A phenylalanine sits on a loop between two strands of the target, a carbon storage regulator from Planctomycetaceae, flanked by basic side chains. The binder was an antibody Fv. All structures were modelled, so every binding effect here is a prediction rather than a measurement.

Target: MGWIRKESALLVLSRKTGESLLINDFQVTVGWIRFNKVQLVVSGVGDMLPVKQMLYMNEKIKVTTEIEIVVVNIRDEKVRVGITAPPGTAIQRL

Starting design: VH: QVQLQESGPGLVEPSGTLSLTCAVSGGSISPLQSWTWVRQTPGTGLEWIGEINGLGITDYNPSLKSRVTISVDKSKNQFSLKLSSVIAADTAAYYCARTGDDGPAIAYWGQGTLVTVSS VL: DIQMTQSPSSLSASVGDRVSITCRASQNIYIDVNWYQQKPGKAPKLLINAASKLQSGVPSRVSGSGSGTDFTLTISSLQSEDFATYYCQQDFTFPYTFGQGTKVEIK

Backbone model:
Amino acid sequence: MGWIRKESALLVLSRKTGESLLINDFQVTVGWIRFNKVQLVVSGVGDMLPVKQMLYMNEKIKVTTEIEIVVVNIRDEKVRVGITAPPGTAIQRL
Amino acid sequence: QVQLQESGPGLVEPSGTLSLTCAVSGGSISPLQSWTWVRQTPGTGLEWIGEINGLGITDYNPSLKSRVTISVDKSKNQFSLKLSSVIAADTAAYYCARTGDDGPAIAYWGQGTLVTVSS
Amino acid sequence: DIQMTQSPSSLSASVGDRVSITCRASQNIYIDVNWYQQKPGKAPKLLINAASKLQSGVPSRVSGSGSGTDFTLTISSLQSEDFATYYCQQDFTFPYTFGQGTKVEIK
């Protein structure tokens, strides 16, 4: 199931290791999860190489200048990610 | 398979700057992993110096933070270590390294290079 | 900084022996411990990450266990290539820190 952003409010979703989100044409995959940190892998469009980034809780990564992902919480082998994005952004669990 | 090779002067004078380069082959340095420096002294073991990721974000051992700089040159597929104001205790084997794919563990290591601080 | 304390500092063993090396963290690090093997003149080699996850190419006689503060590396039937120095290392938080090492020698 997917979402179209109506507002710039924070959307919070849970993902397990190996699971992905599609944010417009960007795929964000959870690489691995530890108690206090996670690896996110961002795959983009065009010539962009995938970006792997280790993030502690409350740290963020910019997918674009307008799209941001924050690690909100890690619990029970799941990461909760917060997505801030402009209106009209399509977000889908994969 | 990713291969790493350290290079640089093996002898540095006290109060000088230790400067090493790690050449990466068999894979690209940008933008994917943490690239790490570790040193080892005879009898005292292994010490993590710090790391840099493909975005240029660094994390340093607080014990060395005031004297250490780690940098990336993506065009040469290299990353580097500078340690300023060196003393005898900085004599060590220096390793460049890269983290693995399933955690921050250090999966790929160069062969190491001995740097001696001596007049 | 999180201190990692290994024991024993050295041990002597014969081919076929079961050996165990312990590592204690100065605080809870959950499962965030790695084990490395180092032979003279060589770089460390990663054996185990996340306390128990065996790296590719590492023989199944090598295993890791533990969580919290107490961790164990076990070699169930020692082989000639296993005589080396072993290090634990925490990757829970910066700075990452190593144990002092355990030398496994031929008896």

H: and L: mark heavy- and light-chain residues, numbered sequentially along each chain; unprefixed residues belong to the target. Initially, L:Tyr30 lay against that phenylalanine, Phe35, while L:Asp32 formed salt bridges with Arg34 and Lys37. H:Pro104 packed against Trp32, Lys37 and Met54. Each trial was compared with the parent sequence, the best design up to that point.

## Trial 1

L:Ala50Leu/L:Phe92Leu/L:Phe94Trp lowered predicted affinity and left no reliable pose. In the parent, L:Ala50 grazed Arg34, L:Phe92 made backbone hydrogen bonds to Asn36 and Lys37, and L:Phe94 rested on Met54 and Tyr56. Resizing these side chains may have spoiled the fit, and none was kept.

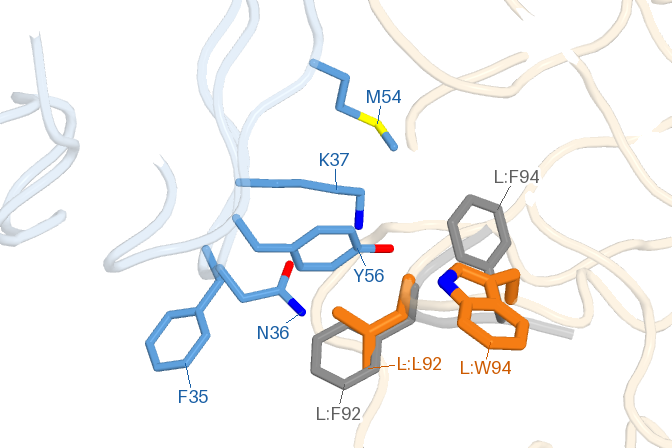
L:Phe92Leu/L:Phe94Trp overlaid on the parent pose near Asn36, Lys37, Met54 and Tyr56, with old side chains gray, new ones orange and target residues blue. In every panel, a dashed line is a polar contact in that particular model; the text follows the consensus of the predictions, so the two can differ.

## Trial 2

Once H:Ile57Tyr was introduced, the binder was predicted to be about as tight as before. Neither side chain at this CDR-H2 position held a steady contact, although nearby H:Leu55 gained packing on Gln53. The parent sequence stayed.

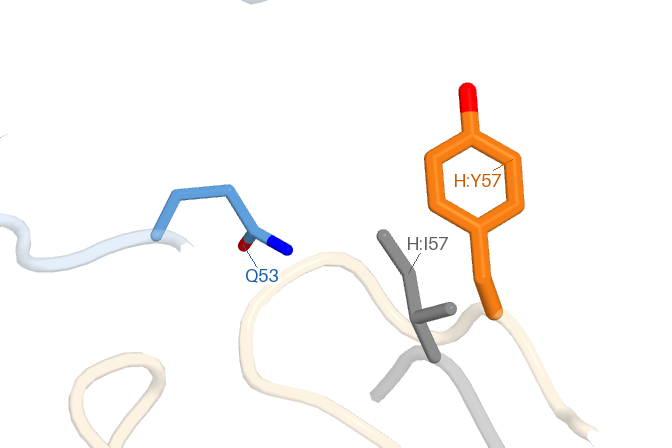
H:Ile57Tyr, shown with Gln53.

## Trial 3

The H:Thr99Arg variant bound more strongly in the model and became the parent sequence. The CDR-H3 threonine had made no stable contact, and arginine only brushed Met54. However, the pose shifted: H:Asp101 gained a backbone hydrogen bond to Gln39 and packing on Lys52, while H:Pro104 left Trp32. The benefit was probably indirect, through reseating of the loop.

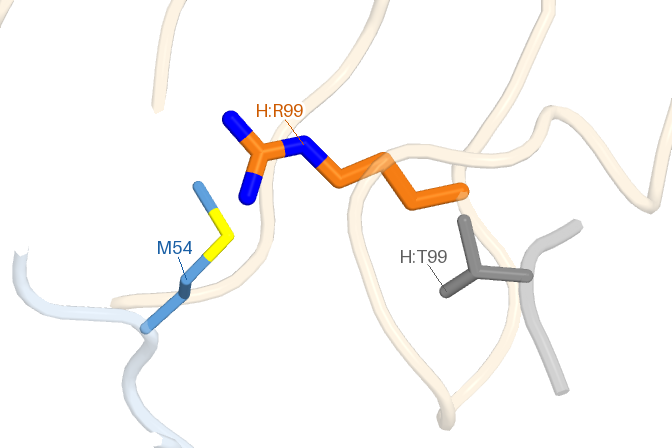
H:Thr99Arg, shown with Met54.

## Trial 4

The interaction made by the L:Tyr30Lys variant lost much of its predicted strength, and the mutation was dropped. The CDR-L1 tyrosine had packed on Phe35; with lysine, the binder could not be placed confidently. Lysine lacks a flat ring and brings positive charge toward a basic region, either of which could explain the loss.

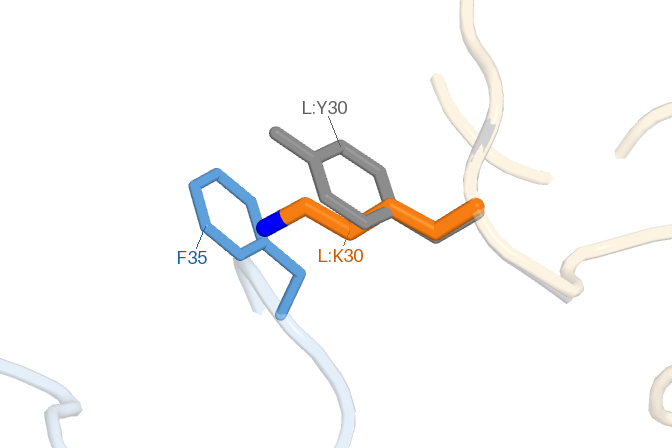
L:Tyr30Lys overlaid on the parent pose, with Phe35.

## Trial 5

H:Asp102Gln/H:Gly103Val in CDR-H3 strongly disfavored modelled binding and was discarded. H:Asp102 had made a backbone hydrogen bond to Arg34, and H:Gly103 had lightly touched Trp32, Arg34 and Met54. The variant had no dependable pose, perhaps because the loop could not accommodate this pair.

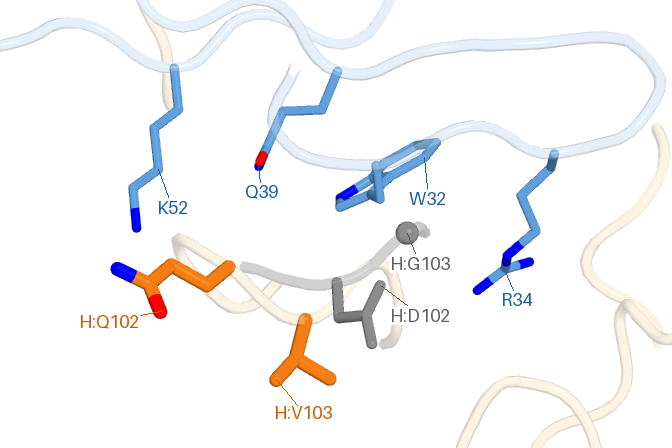
H:Asp102Gln/H:Gly103Val overlaid on the parent pose, with Trp32, Arg34, Gln39 and Lys52.

## Trial 6

H:Leu32Val/H:Arg99Asn sharply lowered predicted affinity and was not kept. H:Leu32 in CDR-H1 had packed against Val51, Gln53 and Ile61, a patch that the shorter valine might not span. The arginine gained in trial 3 was also removed, so the uncertain pose could reflect either mutation.

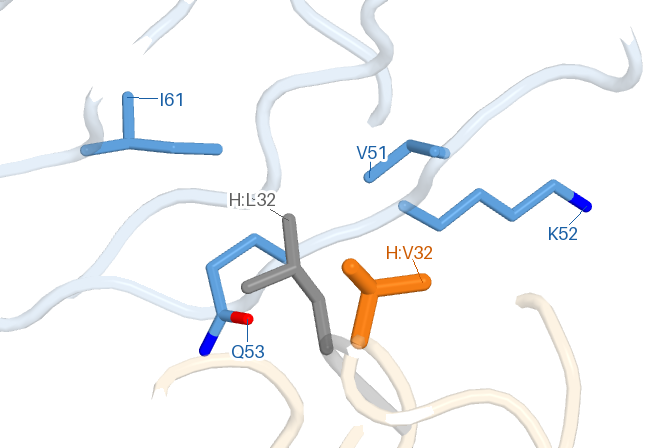
H:Leu32Val, shown with Val51, Lys52, Gln53 and Ile61.

## Trial 7

With H:Asp102Gly/H:Gly103Leu, the binder became much tighter in the prediction, and this became the parent sequence. Position 102 exchanged its bond to Arg34 for a backbone hydrogen bond to Gln39 and a backbone-to-backbone bond with Lys52. H:Leu103 only skimmed Met54.

Elsewhere, H:Leu32 gained a backbone hydrogen bond to Gln53, H:Pro104 returned to Trp32, and L:Asp91 formed a salt bridge with Lys37. H:Asp101 lost its Gln39 bond and Lys52 packing, and L:Tyr96 its hydrogen bond to Tyr56. Glycine plausibly let the main chain approach the target's strands, although the two mutations were not tested separately.

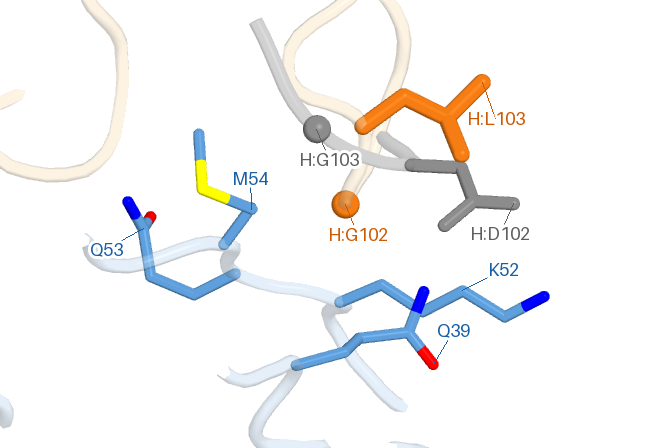
H:Asp102Gly/H:Gly103Leu, with the old binder overlaid on the new pose beside Gln39, Lys52, Gln53 and Met54.

## Trial 8

The H:Asn53Asp/H:Gly54Ser/L:Tyr30Trp variant was predicted to bind far more weakly and was set aside. Neither CDR-H2 residue had a steady contact in the parent, while L:Tyr30 lay on Phe35. No trustworthy pose emerged, and the contacts did not reveal why.

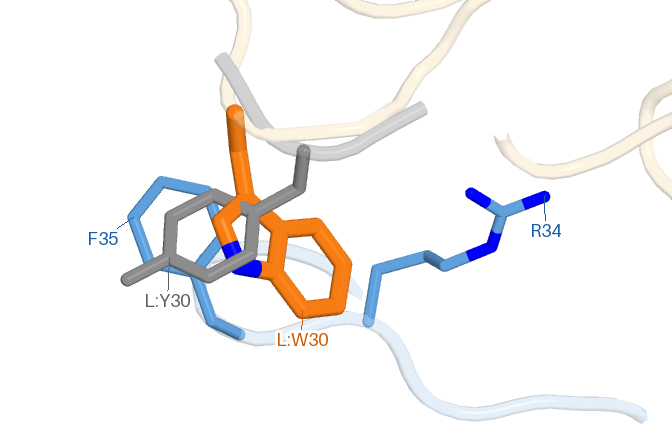
L:Tyr30Trp, shown with Arg34 and Phe35.

## Trial 9

The modelled interaction of the H:Leu103Trp/L:Tyr96Ser variant fell far below the parent's, which was retained. H:Leu103 had just reached Met54, and L:Tyr96 in CDR-L3 had packed on Tyr56. Crowding by tryptophan or loss of the tyrosine ring could account for the lack of a clear pose.

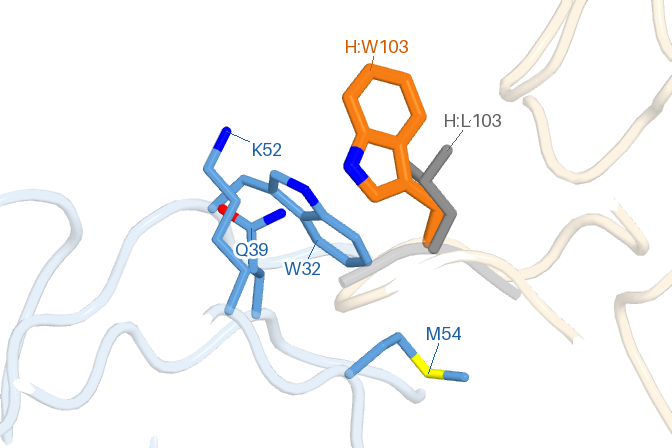
H:Leu103Trp overlaid on the parent pose, with Trp32, Gln39, Lys52 and Met54.

## Trial 10

H:Leu32Pro/H:Gly102Ser heavily disfavored predicted binding and was rejected. Both original residues had made backbone hydrogen bonds, H:Leu32 to Gln53 and H:Gly102 to Gln39 and Lys52. Proline has no amide hydrogen and restricts the main chain, while serine adds bulk at a close approach. Either might have left the pose unresolved.

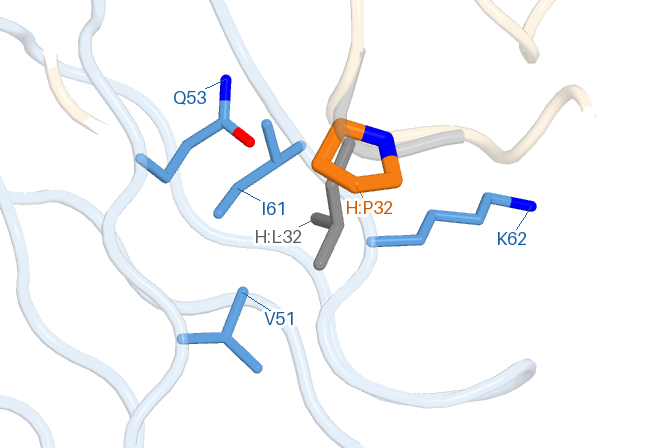
H:Leu32Pro overlaid on the parent pose, with Val51, Gln53, Ile61 and Lys62.

## Trial 11

H:Leu32Tyr/H:Gly102Leu/L:Asp91Glu greatly reduced computed affinity and was not carried forward. Besides enlarging both heavy-chain residues, it lengthened L:Asp91, which had salt-bridged Arg34 and Lys37 and made backbone hydrogen bonds to Lys37 and Tyr56. Glutamate kept the charge, so size or geometry seemed the likelier reason that no reliable pose was found.

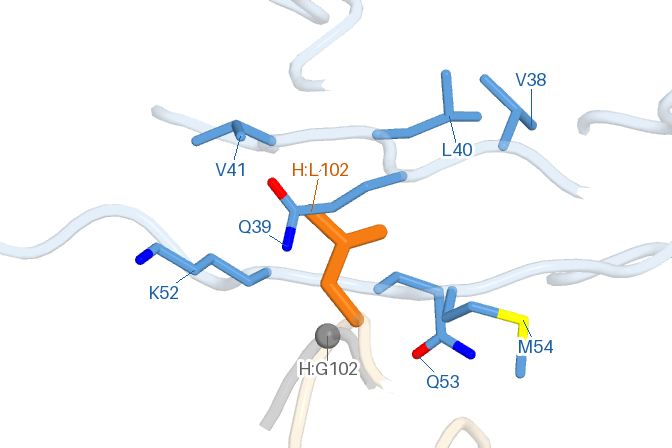
H:Gly102Leu overlaid on the parent pose, with Val38 to Val41 and Lys52 to Met54.

## Trial 12

Once L:Tyr30Ser/L:Tyr96Ala was introduced, the binder became far weaker in the model, so the parent sequence stood. Serine only grazed Phe35, and alanine lost hold of Tyr56. L:Phe94 gained packing on Tyr56, and a like-charge approach between H:Asp59 and the target's Glu59 disappeared, but these apparently did not compensate for the missing rings.

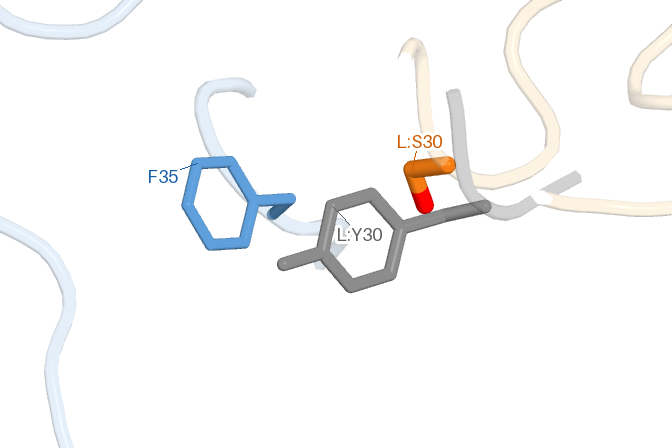
L:Tyr30Ser, shown with Phe35.

## Trial 13

The H:Leu32Gly/H:Arg99Met/H:Gly102Leu variant was expected to bind much more weakly and was dropped. It removed the leucine covering Gln53 and Ile61, replaced the arginine now packed on Met54, and put a branched side chain where glycine had bonded to Lys52. Any of these could have cost it a convincing pose.

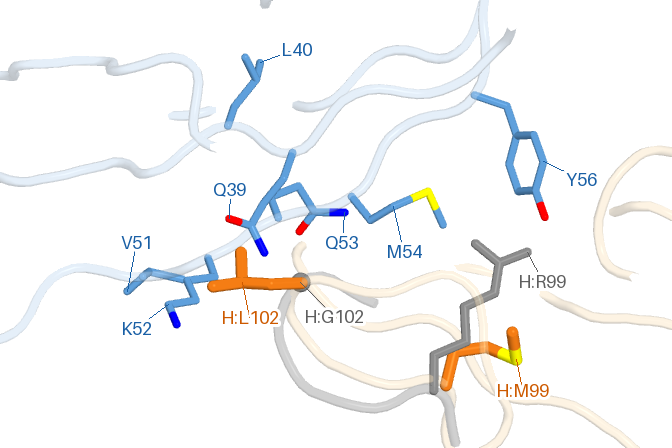
H:Gly102Leu/H:Arg99Met overlaid on the parent pose, with target residues including Gln39, Lys52 and Met54.

## Trial 14

The H:Arg99Tyr/L:Asp91Asn variant lost a great deal of predicted strength against the parent, which remained in place. Asparagine resembles aspartate in shape but cannot form its salt bridges to Arg34 and Lys37. Tyrosine also replaced the flexible arginine against Met54, so the poorly defined pose could not be blamed on charge alone.

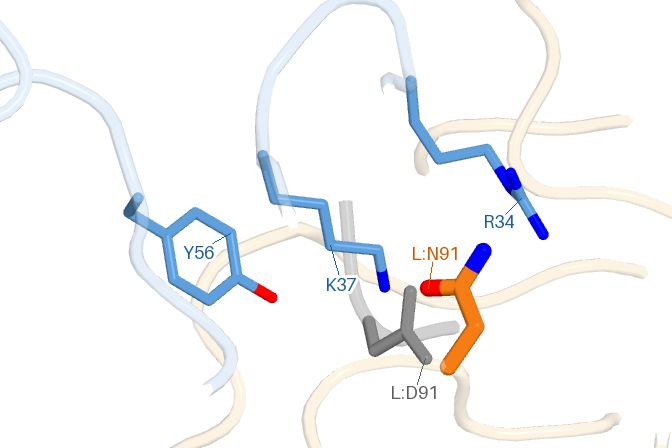
L:Asp91Asn, shown with Arg34, Lys37 and Tyr56.

## Trial 15

H:Gly54Ser/H:Asp59Lys/L:Tyr30Trp favored binding in the prediction and became the parent sequence. H:Lys59 turned the like-charge approach to the target's Glu59 into a salt bridge. L:Trp30 preserved aromatic packing on Phe35, and H:Ser54 made a faint new contact with Ile61.

The charge reversal was a plausible source of the gain, though it was not isolated. Because the serine and tryptophan also appeared in trial 8, that earlier loss may have come from H:Asn53Asp or from the absence of H:Lys59.

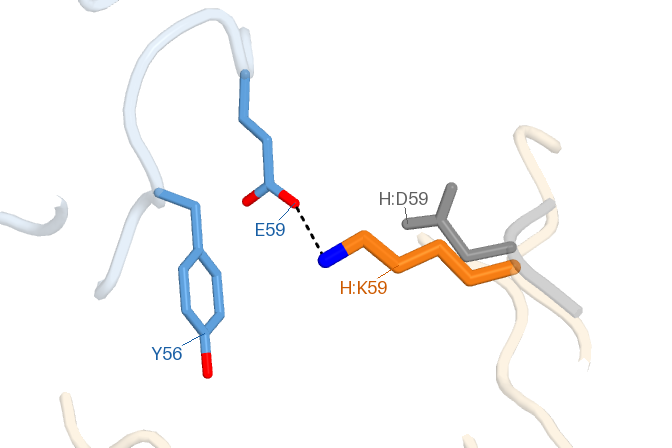
H:Asp59Lys, shown with Tyr56 and Glu59.

## Trial 16

H:Gly102Thr cut predicted affinity steeply and was not kept. Threonine packed on Lys52 and made a backbone hydrogen bond to Trp32, but glycine's bonds to Gln39 and Lys52 were gone. New backbone bonds from H:Gln33 to Gln53 and H:Asp101 to Gln39, plus H:Pro104 packing on Arg34, did not offset this. The side chain probably blocked the close main-chain approach, consistent with the serine and leucine variants.

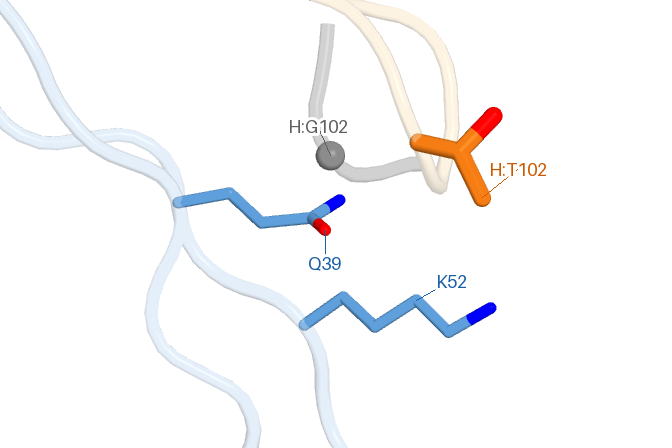
H:Gly102Thr, with the old binder overlaid on the new pose beside Gln39 and Lys52.

## Best design

The best design came from trial 15 and carried H:Gly54Ser/H:Asp59Lys/H:Thr99Arg/H:Asp102Gly/H:Gly103Leu/L:Tyr30Trp. It had a confidently modelled interface and was predicted to bind far more strongly than the starting design.

Final sequence: VH: QVQLQESGPGLVEPSGTLSLTCAVSGGSISPLQSWTWVRQTPGTGLEWIGEINSLGITKYNPSLKSRVTISVDKSKNQFSLKLSSVIAADTAAYYCARRGDGLPAIAYWGQGTLVTVSS VL: DIQMTQSPSSLSASVGDRVSITCRASQNIWIDVNWYQQKPGKAPKLLINAASKLQSGVPSRVSGSGSGTDFTLTISSLQSEDFATYYCQQDFTFPYTFGQGTKVEIK

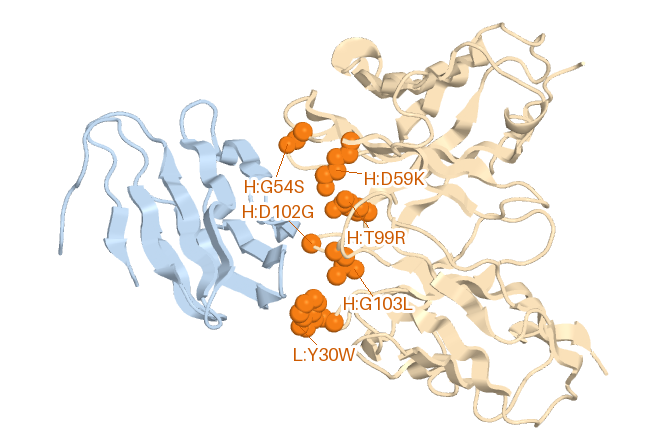
The whole final complex, with the target pale blue, the binder pale orange and side chains that differ from the start as orange spheres.

## What the target favors

The predictions favored glycine at H:102, bonding through its backbone to Gln39 and Lys52, alongside H:Leu103. They favored H:Arg99 against Met54, H:Pro104 against Trp32, Lys37 and Met54, and H:Leu32 across Val51, Gln53 and Ile61. Aromatic side chains suited the loop and Tyr56: tyrosine or tryptophan at L:30 and phenylalanine at L:92 for Phe35, and tyrosine at L:96 for Tyr56. Charges were best complementary, with L:Asp32 and L:Asp91 facing Arg34 and Lys37, and H:Lys59 facing Glu59. One like-charge pair remained, between H:Glu51 and Glu59.

The clearest changes to avoid, each modelled alone, were threonine at H:102 and lysine at L:30. The predictions also disfavored shrinking the light-chain aromatics, enlarging H:103 to tryptophan, or replacing H:Leu32, H:Arg99 or L:Asp91, although that evidence came only from combined mutations.